Nanobody design against the copper chaperone CopZ

The target is CopZ from Streptococcus, a small protein that carries copper inside the cell.

Target sequence: MKQTLKLKNLSCQNCVKHVTNHLLDLDGVEEVKIQLEEQLAEVATSVAYDLERYQEVLEDTIYEVEELV

Starting nanobody: QVQLQESGGGLVQAGGSLRLSCTTSGFTSSIVLLSWFRQAPGEEREFVGAIDAEGGSTDYADSVKGRFTISRDNAKNTFYLQMNSLKTEDTAVYYCAAEVPLPYNPKLYKAYWGQGTQVTVSS

Predicted structure:
Amino acid sequence: MKQTLKLKNLSCQNCVKHVTNHLLDLDGVEEVKIQLEEQLAEVATSVAYDLERYQEVLEDTIYEVEELV
Amino acid sequence: QVQLQESGGGLVQAGGSLRLSCTTSGFTSSIVLLSWFRQAPGEEREFVGAIDAEGGSTDYADSVKGRFTISRDNAKNTFYLQMNSLKTEDTAVYYCAAEVPLPYNPKLYKAYWGQGTQVTVSS
């Protein structure tokens, strides 16, 4: 299944790498595609997570999850 | 212990310039990204700009492009935010944040924040 996240504070390709790695660390997440200019992540996962869980994955970083689209 | 210390804030007239410093110490891993944020009272924290500490490339929020510049001096362990053509809308507490790899899982990252420095732009 796919979940789409609206992100905040990504400014460069290293930011894309960092967010991708944090999201891939979640159980069941298989693929992450980030559109930097749109600040969107498409998450291919066998486990659906709610907004709060995605926010927790990035809580120690500069990046934020604003919403599940 | 890891520490970031902002300095250089103050009162400046609109159209003026100010340079903020972010001095880093106590890091055992290399900083990979240094970012500046700002927050006015009652507002959410806003991204201002960042420098990729490895490649040196910079990026800025649209509201500050052409007016603000980020640079660094590795000999002083210091990053700078040069703010030119200041507007009253730039009034905020400015924070630096440093992103480093986690020691036990270096593909993941953690941000460390300074305590902030106040910038006030008067008309």

The site combines a helical surface, including target Asn14, Cys15, His18, Asn21, His22 and Asp25, with loops bearing target Asn9, Ser11, Cys12 and Asp60 through Tyr63. None of these binders has been made or tested, so structures and outcomes alike are computed. Numbering is sequential along each chain, not by an antibody scheme, and residues belong to the binder unless assigned to the target. Each variant is built from the best design so far, the incumbent.

Is predicted binding preserved with tryptophan in place of Val32, arginine in place of Lys107 and valine in place of Tyr109? It is preserved and improved, and this variant becomes the incumbent. In CDR1, Trp32 rests against target His18, which valine only grazes. In CDR3, Arg107 keeps a backbone hydrogen bond to target Asn21 and adds packing there, plus a salt bridge to target Asp25. Val109 retains tyrosine's contact with target His18 and backbone bond to target His22. Any of these substitutions could contribute.

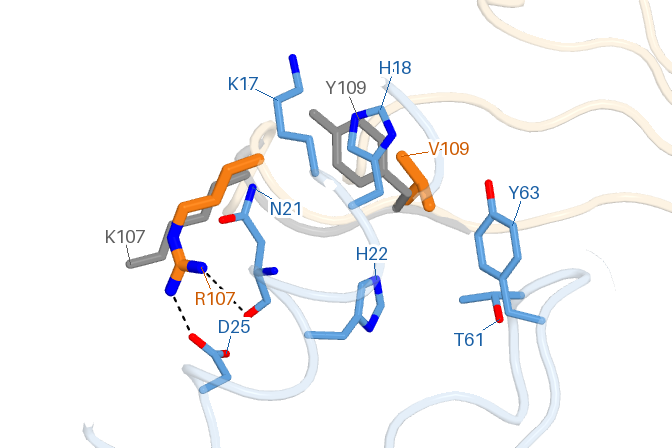
Valine replacing Tyr109 and arginine replacing Lys107 near target His18, Asn21, His22 and Asp25, with old side chains gray, new ones orange and target residues blue. Here and below, any dashes link polar atoms that lie close in one sampled model; the text counts only contacts that most of the models share.

Would aspartate in place of Asn105 and tyrosine in place of Val109 be preferred over the incumbent? No, the incumbent is predicted to bind far better. The variant has no reliable modelled pose, so explanations are tentative. Asn105 in CDR3 lies beside target Asp25, where another negative charge may be repelled.

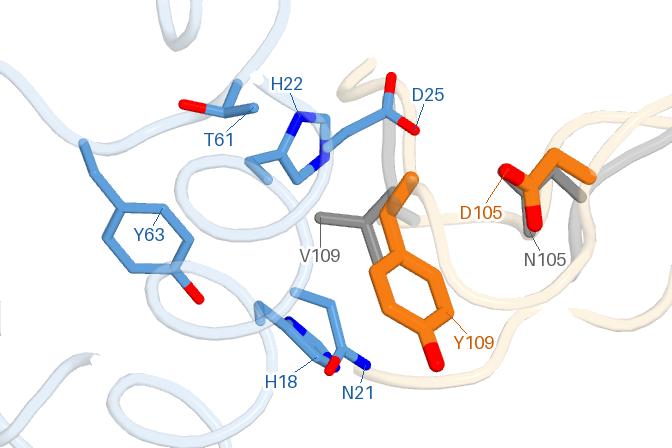
Tyrosine replacing Val109 and aspartate replacing Asn105, near target His18, His22 and Asp25.

Imagine methionine in place of Trp32 and threonine in place of Ala50. How would affinity compare? Predicted affinity is roughly unchanged, and the incumbent stays. Methionine still lies against target His18, suggesting that a flexible nonpolar chain can stand in for the ring. Thr50 in CDR2 only brushes target Ser11 and Cys12.

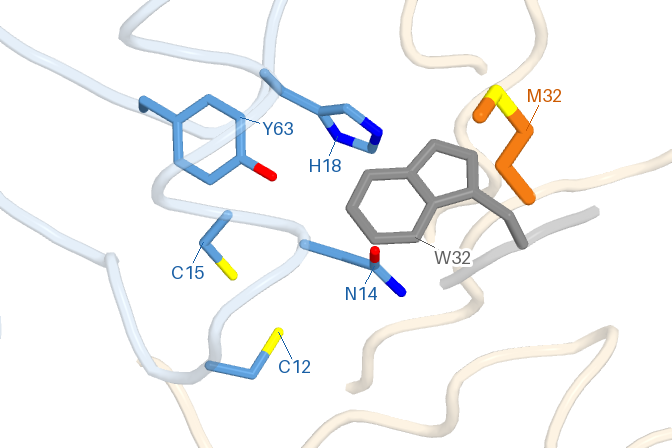
Methionine replacing Trp32, near target Cys12, Asn14, Cys15 and His18.

Would ordering arginine in place of Ser35, asparagine in place of Asp59, serine in place of Glu99 and glycine in place of Leu108 give a better binder? No, it is predicted to be far worse, with no dependable placement on CopZ. In the incumbent's CDR3, Glu99 hydrogen-bonds to target Tyr63 and the backbone of target Ile62, while Leu108 covers target Asn21, His22 and Asp25. Shortening both probably removes support, and arginine may crowd the space near target Ile62.

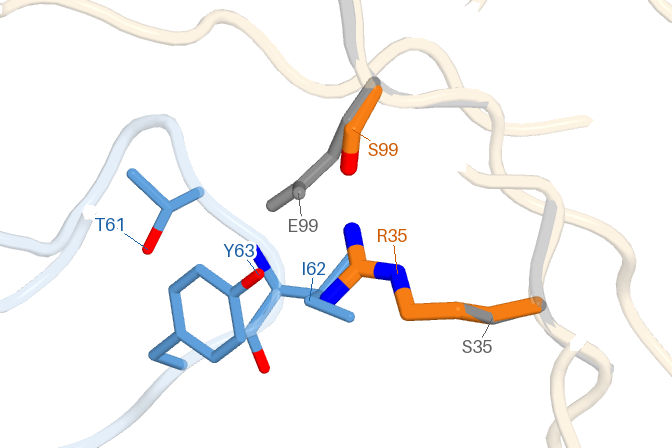
Serine replacing Glu99 and arginine replacing Ser35, overlaid on the earlier pose near target Thr61, Ile62 and Tyr63.

Does predicted binding hold with glutamine in place of Asp59, asparagine in place of Arg107 and serine in place of Leu108? No, it is reduced. Gln59 in CDR2 still meets target Ser11, but neutral Asn107 gives up the salt bridge to target Asp25, and small Ser108 reaches only target His22. A looser hold on the helix is the likely cost.

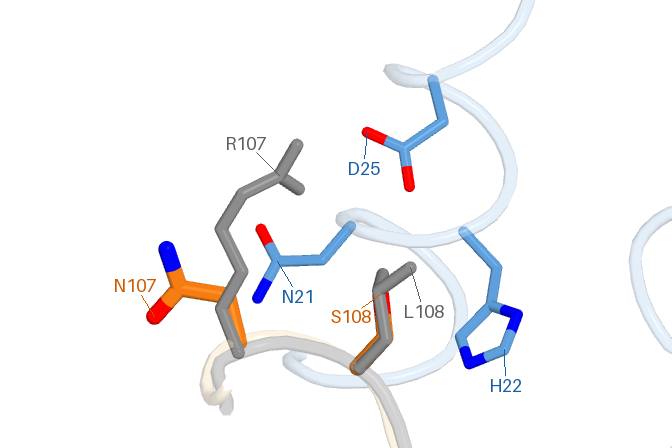
Asparagine replacing Arg107 and serine replacing Leu108, near target Asn21, His22 and Asp25.

Would valine in place of Leu33, glutamate in place of Asp59, asparagine in place of Leu108 and isoleucine in place of Ala111 be preferable? No, predicted binding is far weaker, and no trustworthy pose emerges. Ala111 in CDR3 pairs backbone to backbone with target Asp60 and sits against target Thr61, where a branched chain may fit poorly. Losing leucine's packing on the helix could matter as much.

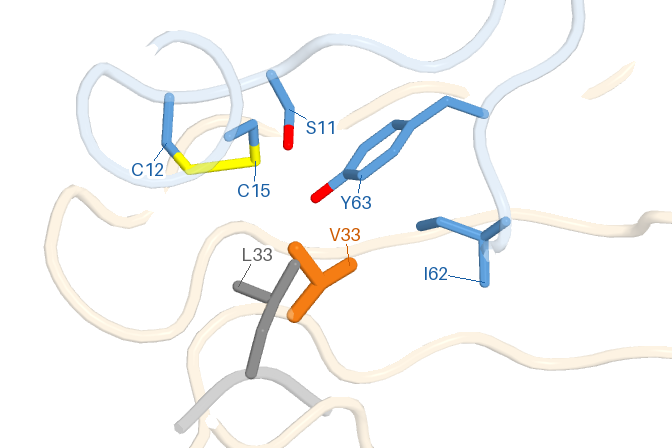
Valine replacing Leu33, near target Cys12, Cys15, Ile62 and Tyr63.

How would affinity compare with aspartate in place of Leu34, serine in place of Asp59, alanine in place of Val100 and arginine in place of Leu102? It is predicted to be higher, and all four substitutions carry forward. Arg102 in CDR3 forms a salt bridge with target Asp60, where leucine has no lasting contact. Ser59 eases away from target Ser11, Asp52 gains a hydrogen bond to target Asn14, and positions 34 and 100 stay off the interface. The new charge pair is a plausible cause, though no variant isolates it.

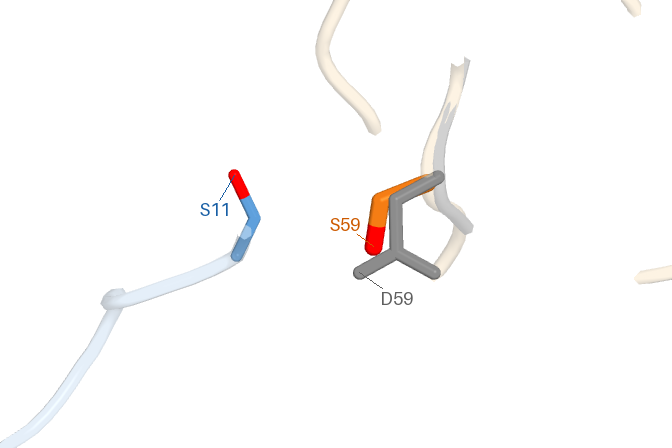
Serine replacing Asp59, beside target Ser11.

Would threonine in place of Trp32, threonine in place of Asp52 and phenylalanine in place of Glu99 make a better binder? No, a far worse one is predicted. Thr32 hardly reaches target His18, and Thr52 in CDR2 loses the hydrogen bond to target Asn14. Phe99 packs against target His18, Thr61, Ile62 and Tyr63, but cannot make glutamate's hydrogen bonds. Its added surface apparently fails to offset these losses.

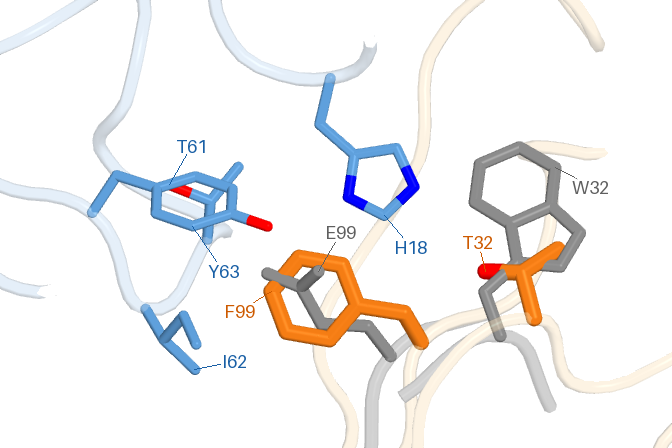
Phenylalanine replacing Glu99 and threonine replacing Trp32, near target His18, Ile62 and Tyr63.

Is predicted binding preserved with valine in place of Ala50 and isoleucine in place of each of Asp52, Ala97 and Leu108? No, it is greatly reduced. Ile52 trades the bond to target Asn14 for contact with target Cys12, and Ile108 no longer covers target Asp25. Ile97 meets target Ile62 while framework Trp113 loses it, so the new bulk may simply displace existing packing.

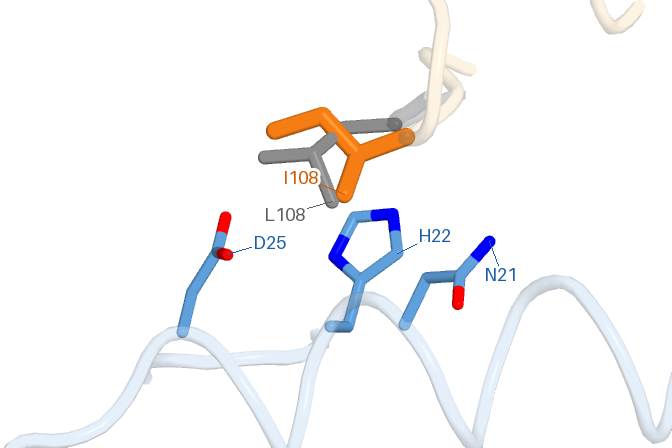
Isoleucine replacing Leu108, near target Asn21, His22 and Asp25.

Would aspartate in place of Ser59, histidine in place of Ala97, phenylalanine in place of Arg107 and arginine in place of Lys110 be preferred? No, the incumbent is expected to bind far better, and the variant's position is unresolved. Phenylalanine cannot supply a salt bridge to target Asp25, and histidine may be too large beside target Ile62, but neither explanation is established.

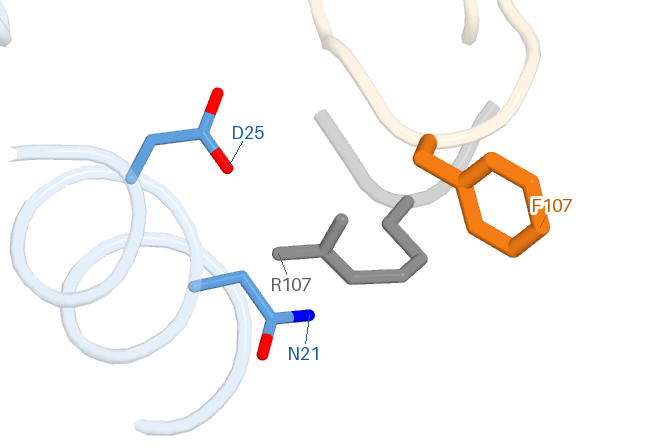
Phenylalanine replacing Arg107, overlaid on the earlier pose near target Asn21 and Asp25.

Imagine lysine in place of Leu108 and phenylalanine in place of Val109. How would affinity compare? Computed affinity is much lower. Lys108 gains a salt bridge to target Asp25, and Phe109 spreads across target His18, His22, Thr61 and Tyr63. However, position 108 leaves target Asn21, and Glu99 loses its bond to the backbone of target Ile62. New contacts may come at the expense of a better overall fit.

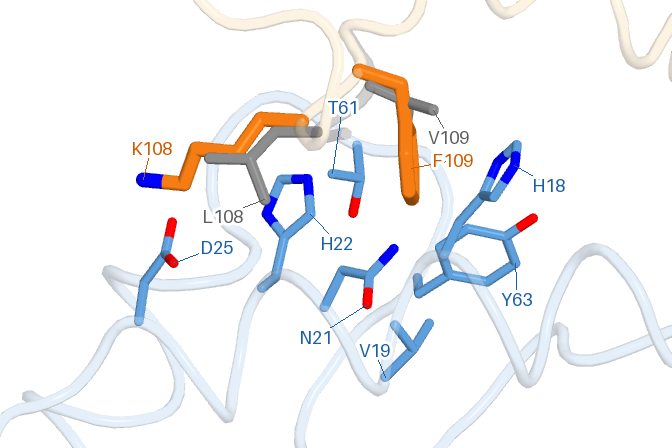
Phenylalanine replacing Val109 and lysine replacing Leu108, near target His18, His22, Asp25 and Tyr63.

Would ordering leucine in place of Glu54, methionine in place of Glu99 and glutamine in place of Leu108 give a better binder? No, the prediction is a worse one. Met99 lies along target Thr61 through Tyr63 without glutamate's hydrogen bonds. Gln108 hydrogen-bonds to target Asp25 but covers less of the helix. Position 54 has little contact to lose, so the other two substitutions are likelier causes.

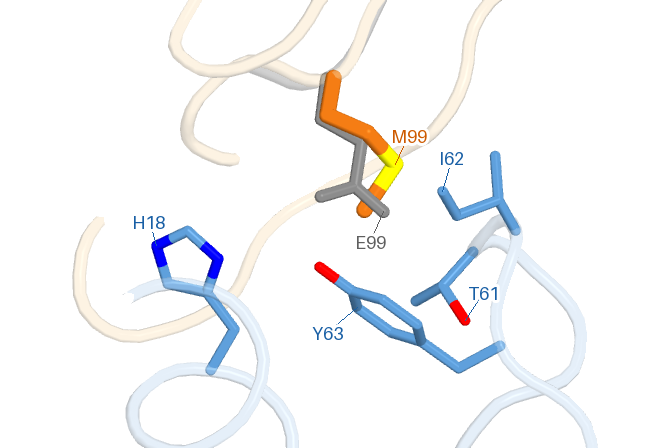
Methionine replacing Glu99, near target His18, Thr61, Ile62 and Tyr63.

Is predicted binding maintained with isoleucine in place of Leu33 and asparagine in place of Ala111? No, it falls. Ile33 in CDR1 makes only glancing contacts, while Asn111 keeps the backbone bond to target Asp60 and extends onto target Ile62. Glu99 exchanges its bond to the backbone of target Ile62 for one to target His18. That shift may contribute, but the contacts do not clearly explain the loss.

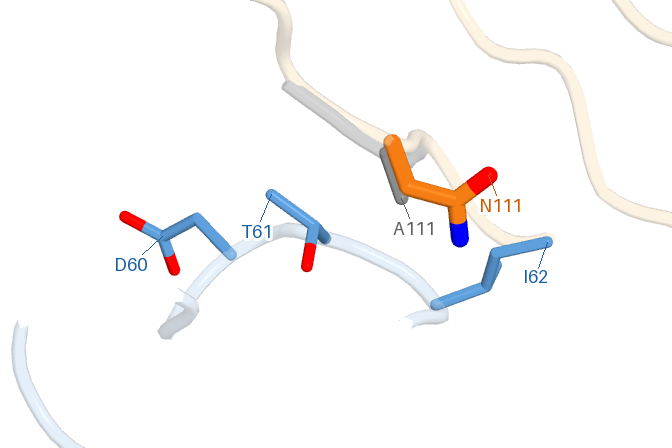
Asparagine replacing Ala111, near target Asp60, Thr61 and Ile62.

Would leucine in place of Asp34, aspartate in place of Ser59 and tyrosine in place of Val109 be preferred? No, the incumbent's modelled binding is far better. All three restore starting residues. Leu34 stays off the interface, Asp59 meets target Ser11 again, and Tyr109 keeps valine's contacts. Glu99 again loses its bond to target Ile62, as it does alongside Phe109, hinting that a ring here disturbs its surroundings. The size of the drop remains unexplained.

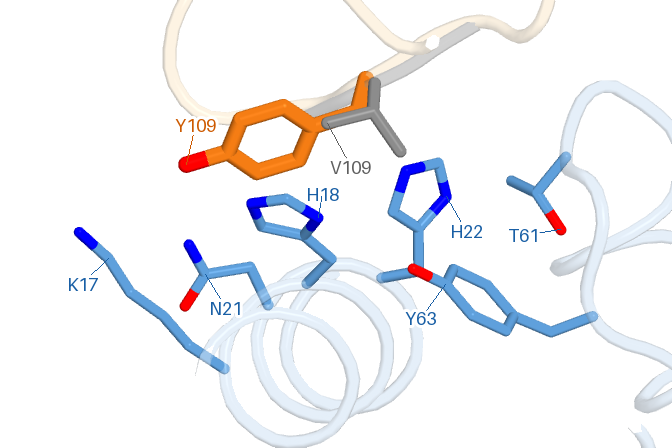
Tyrosine replacing Val109, near target His18, His22, Thr61 and Tyr63.

How would affinity compare with valine in place of Ala53 and proline in place of Thr58? Predicted affinity is higher, and this variant becomes the incumbent. Neither CDR2 position has sustained contact with CopZ before or after, so their contacts offer no explanation. Proline and branched valine both restrict the backbone and might steady the loop.

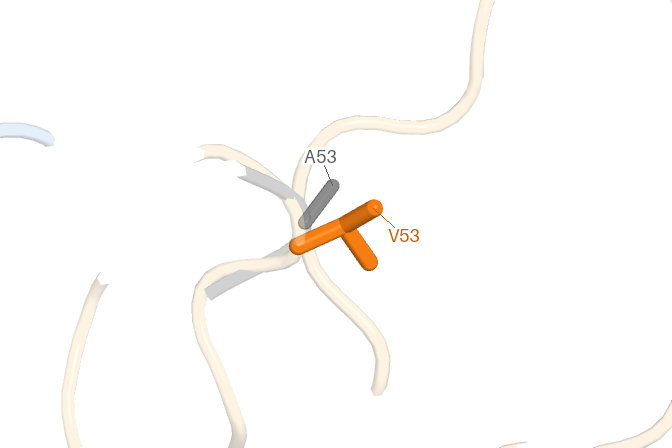
Valine replacing Ala53, with no target residue near enough to show.

Would asparagine in place of Arg107 and glutamine in place of Val109 give a better binder? No, a worse one is expected. Gln109 adds a hydrogen bond to target His18, but Asn107 loses both the salt bridge to target Asp25 and the backbone bond to target Asn21. Leu108 and Glu99 also lose some packing. Both variants with Asn107 fare worse, consistent with a role for arginine's reach and charge.

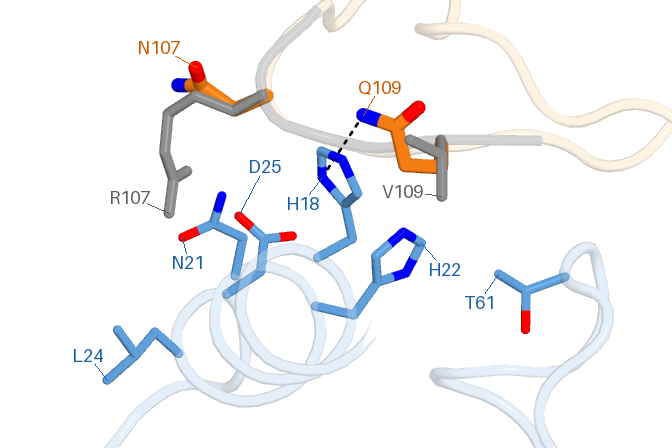
Glutamine replacing Val109 and asparagine replacing Arg107, near target His18, Asn21, His22 and Asp25.

Is predicted binding preserved with glycine in place of Ser29 and threonine in place of Gly55? Yes, essentially, though neither substitution is kept. These CDR1 and CDR2 positions lie off the interface, which probably explains their tolerance. Elsewhere, Glu54 gains a hydrogen bond to target Asn14 while Leu108 slips off target Asp25.

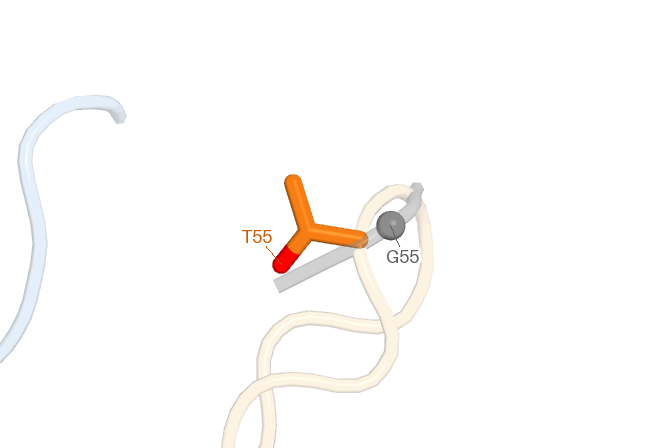
Threonine replacing Gly55, with no target residue close enough to draw.

Would tyrosine in place of Trp32, glutamine in place of Glu54 and asparagine in place of Lys110 be preferred? No, neither design is predicted to bind better, so the incumbent stays. Tyr32 keeps the contact with target His18 but gives up those tryptophan now makes with target Cys12, Asn14 and Cys15, suggesting that the histidine matters most. Positions 54 and 110 are peripheral. Glu99 shifts from target Ile62 to target His18 here too, so that shift need not be costly.

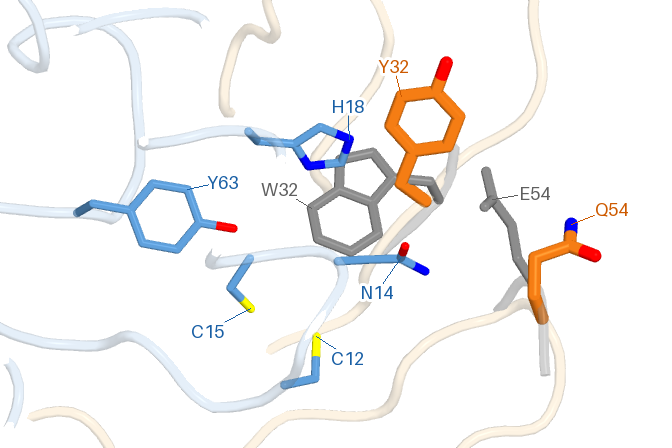
Tyrosine replacing Trp32 and glutamine replacing Glu54, near target Cys12, Asn14, Cys15 and His18.

The best design overall carries Trp32, Asp34, Val53, Pro58, Ser59, Ala100, Arg102, Arg107 and Val109. It is predicted to bind far better than the starting nanobody, with a confidently modelled interface.

Final sequence: QVQLQESGGGLVQAGGSLRLSCTTSGFTSSIWLDSWFRQAPGEEREFVGAIDVEGGSPSYADSVKGRFTISRDNAKNTFYLQMNSLKTEDTAVYYCAAEAPRPYNPRLVKAYWGQGTQVTVSS

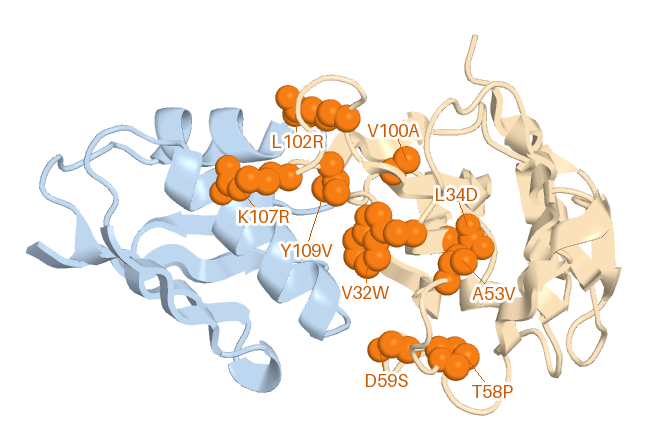
The whole final complex, with the target pale blue, the binder pale orange and side chains that differ from the start as orange spheres.

The predictions favor a binder whose CDR3 holds both the helix and the neighboring loop of CopZ, though grouped substitutions make each residue's role an inference. On the helix, they favor long, positive Arg107 opposite target Asp25, nonpolar Leu108 across target Asn21 and His22, and compact Val109 against target His18. On the loop, they favor Glu99 hydrogen-bonding to target Tyr63, Arg102 pairing with target Asp60, and small Ala111 where the backbones meet.

Around this core, the favored designs cover target His18 with a sizable side chain at position 32, whether tryptophan, tyrosine or methionine, and keep Asp52 for target Asn14. Framework Phe37 and Trp113 rest on target Ile62, and Glu44 pairs with target Lys8, although none of these is varied. Val53 and Pro58 are favored as a pair, presumably indirectly. The predictions disfavor variants that remove the charge at 52, 99 or 107, replace Leu108, or add bulk at 97, 109 or 111, even when the replacement makes new contacts.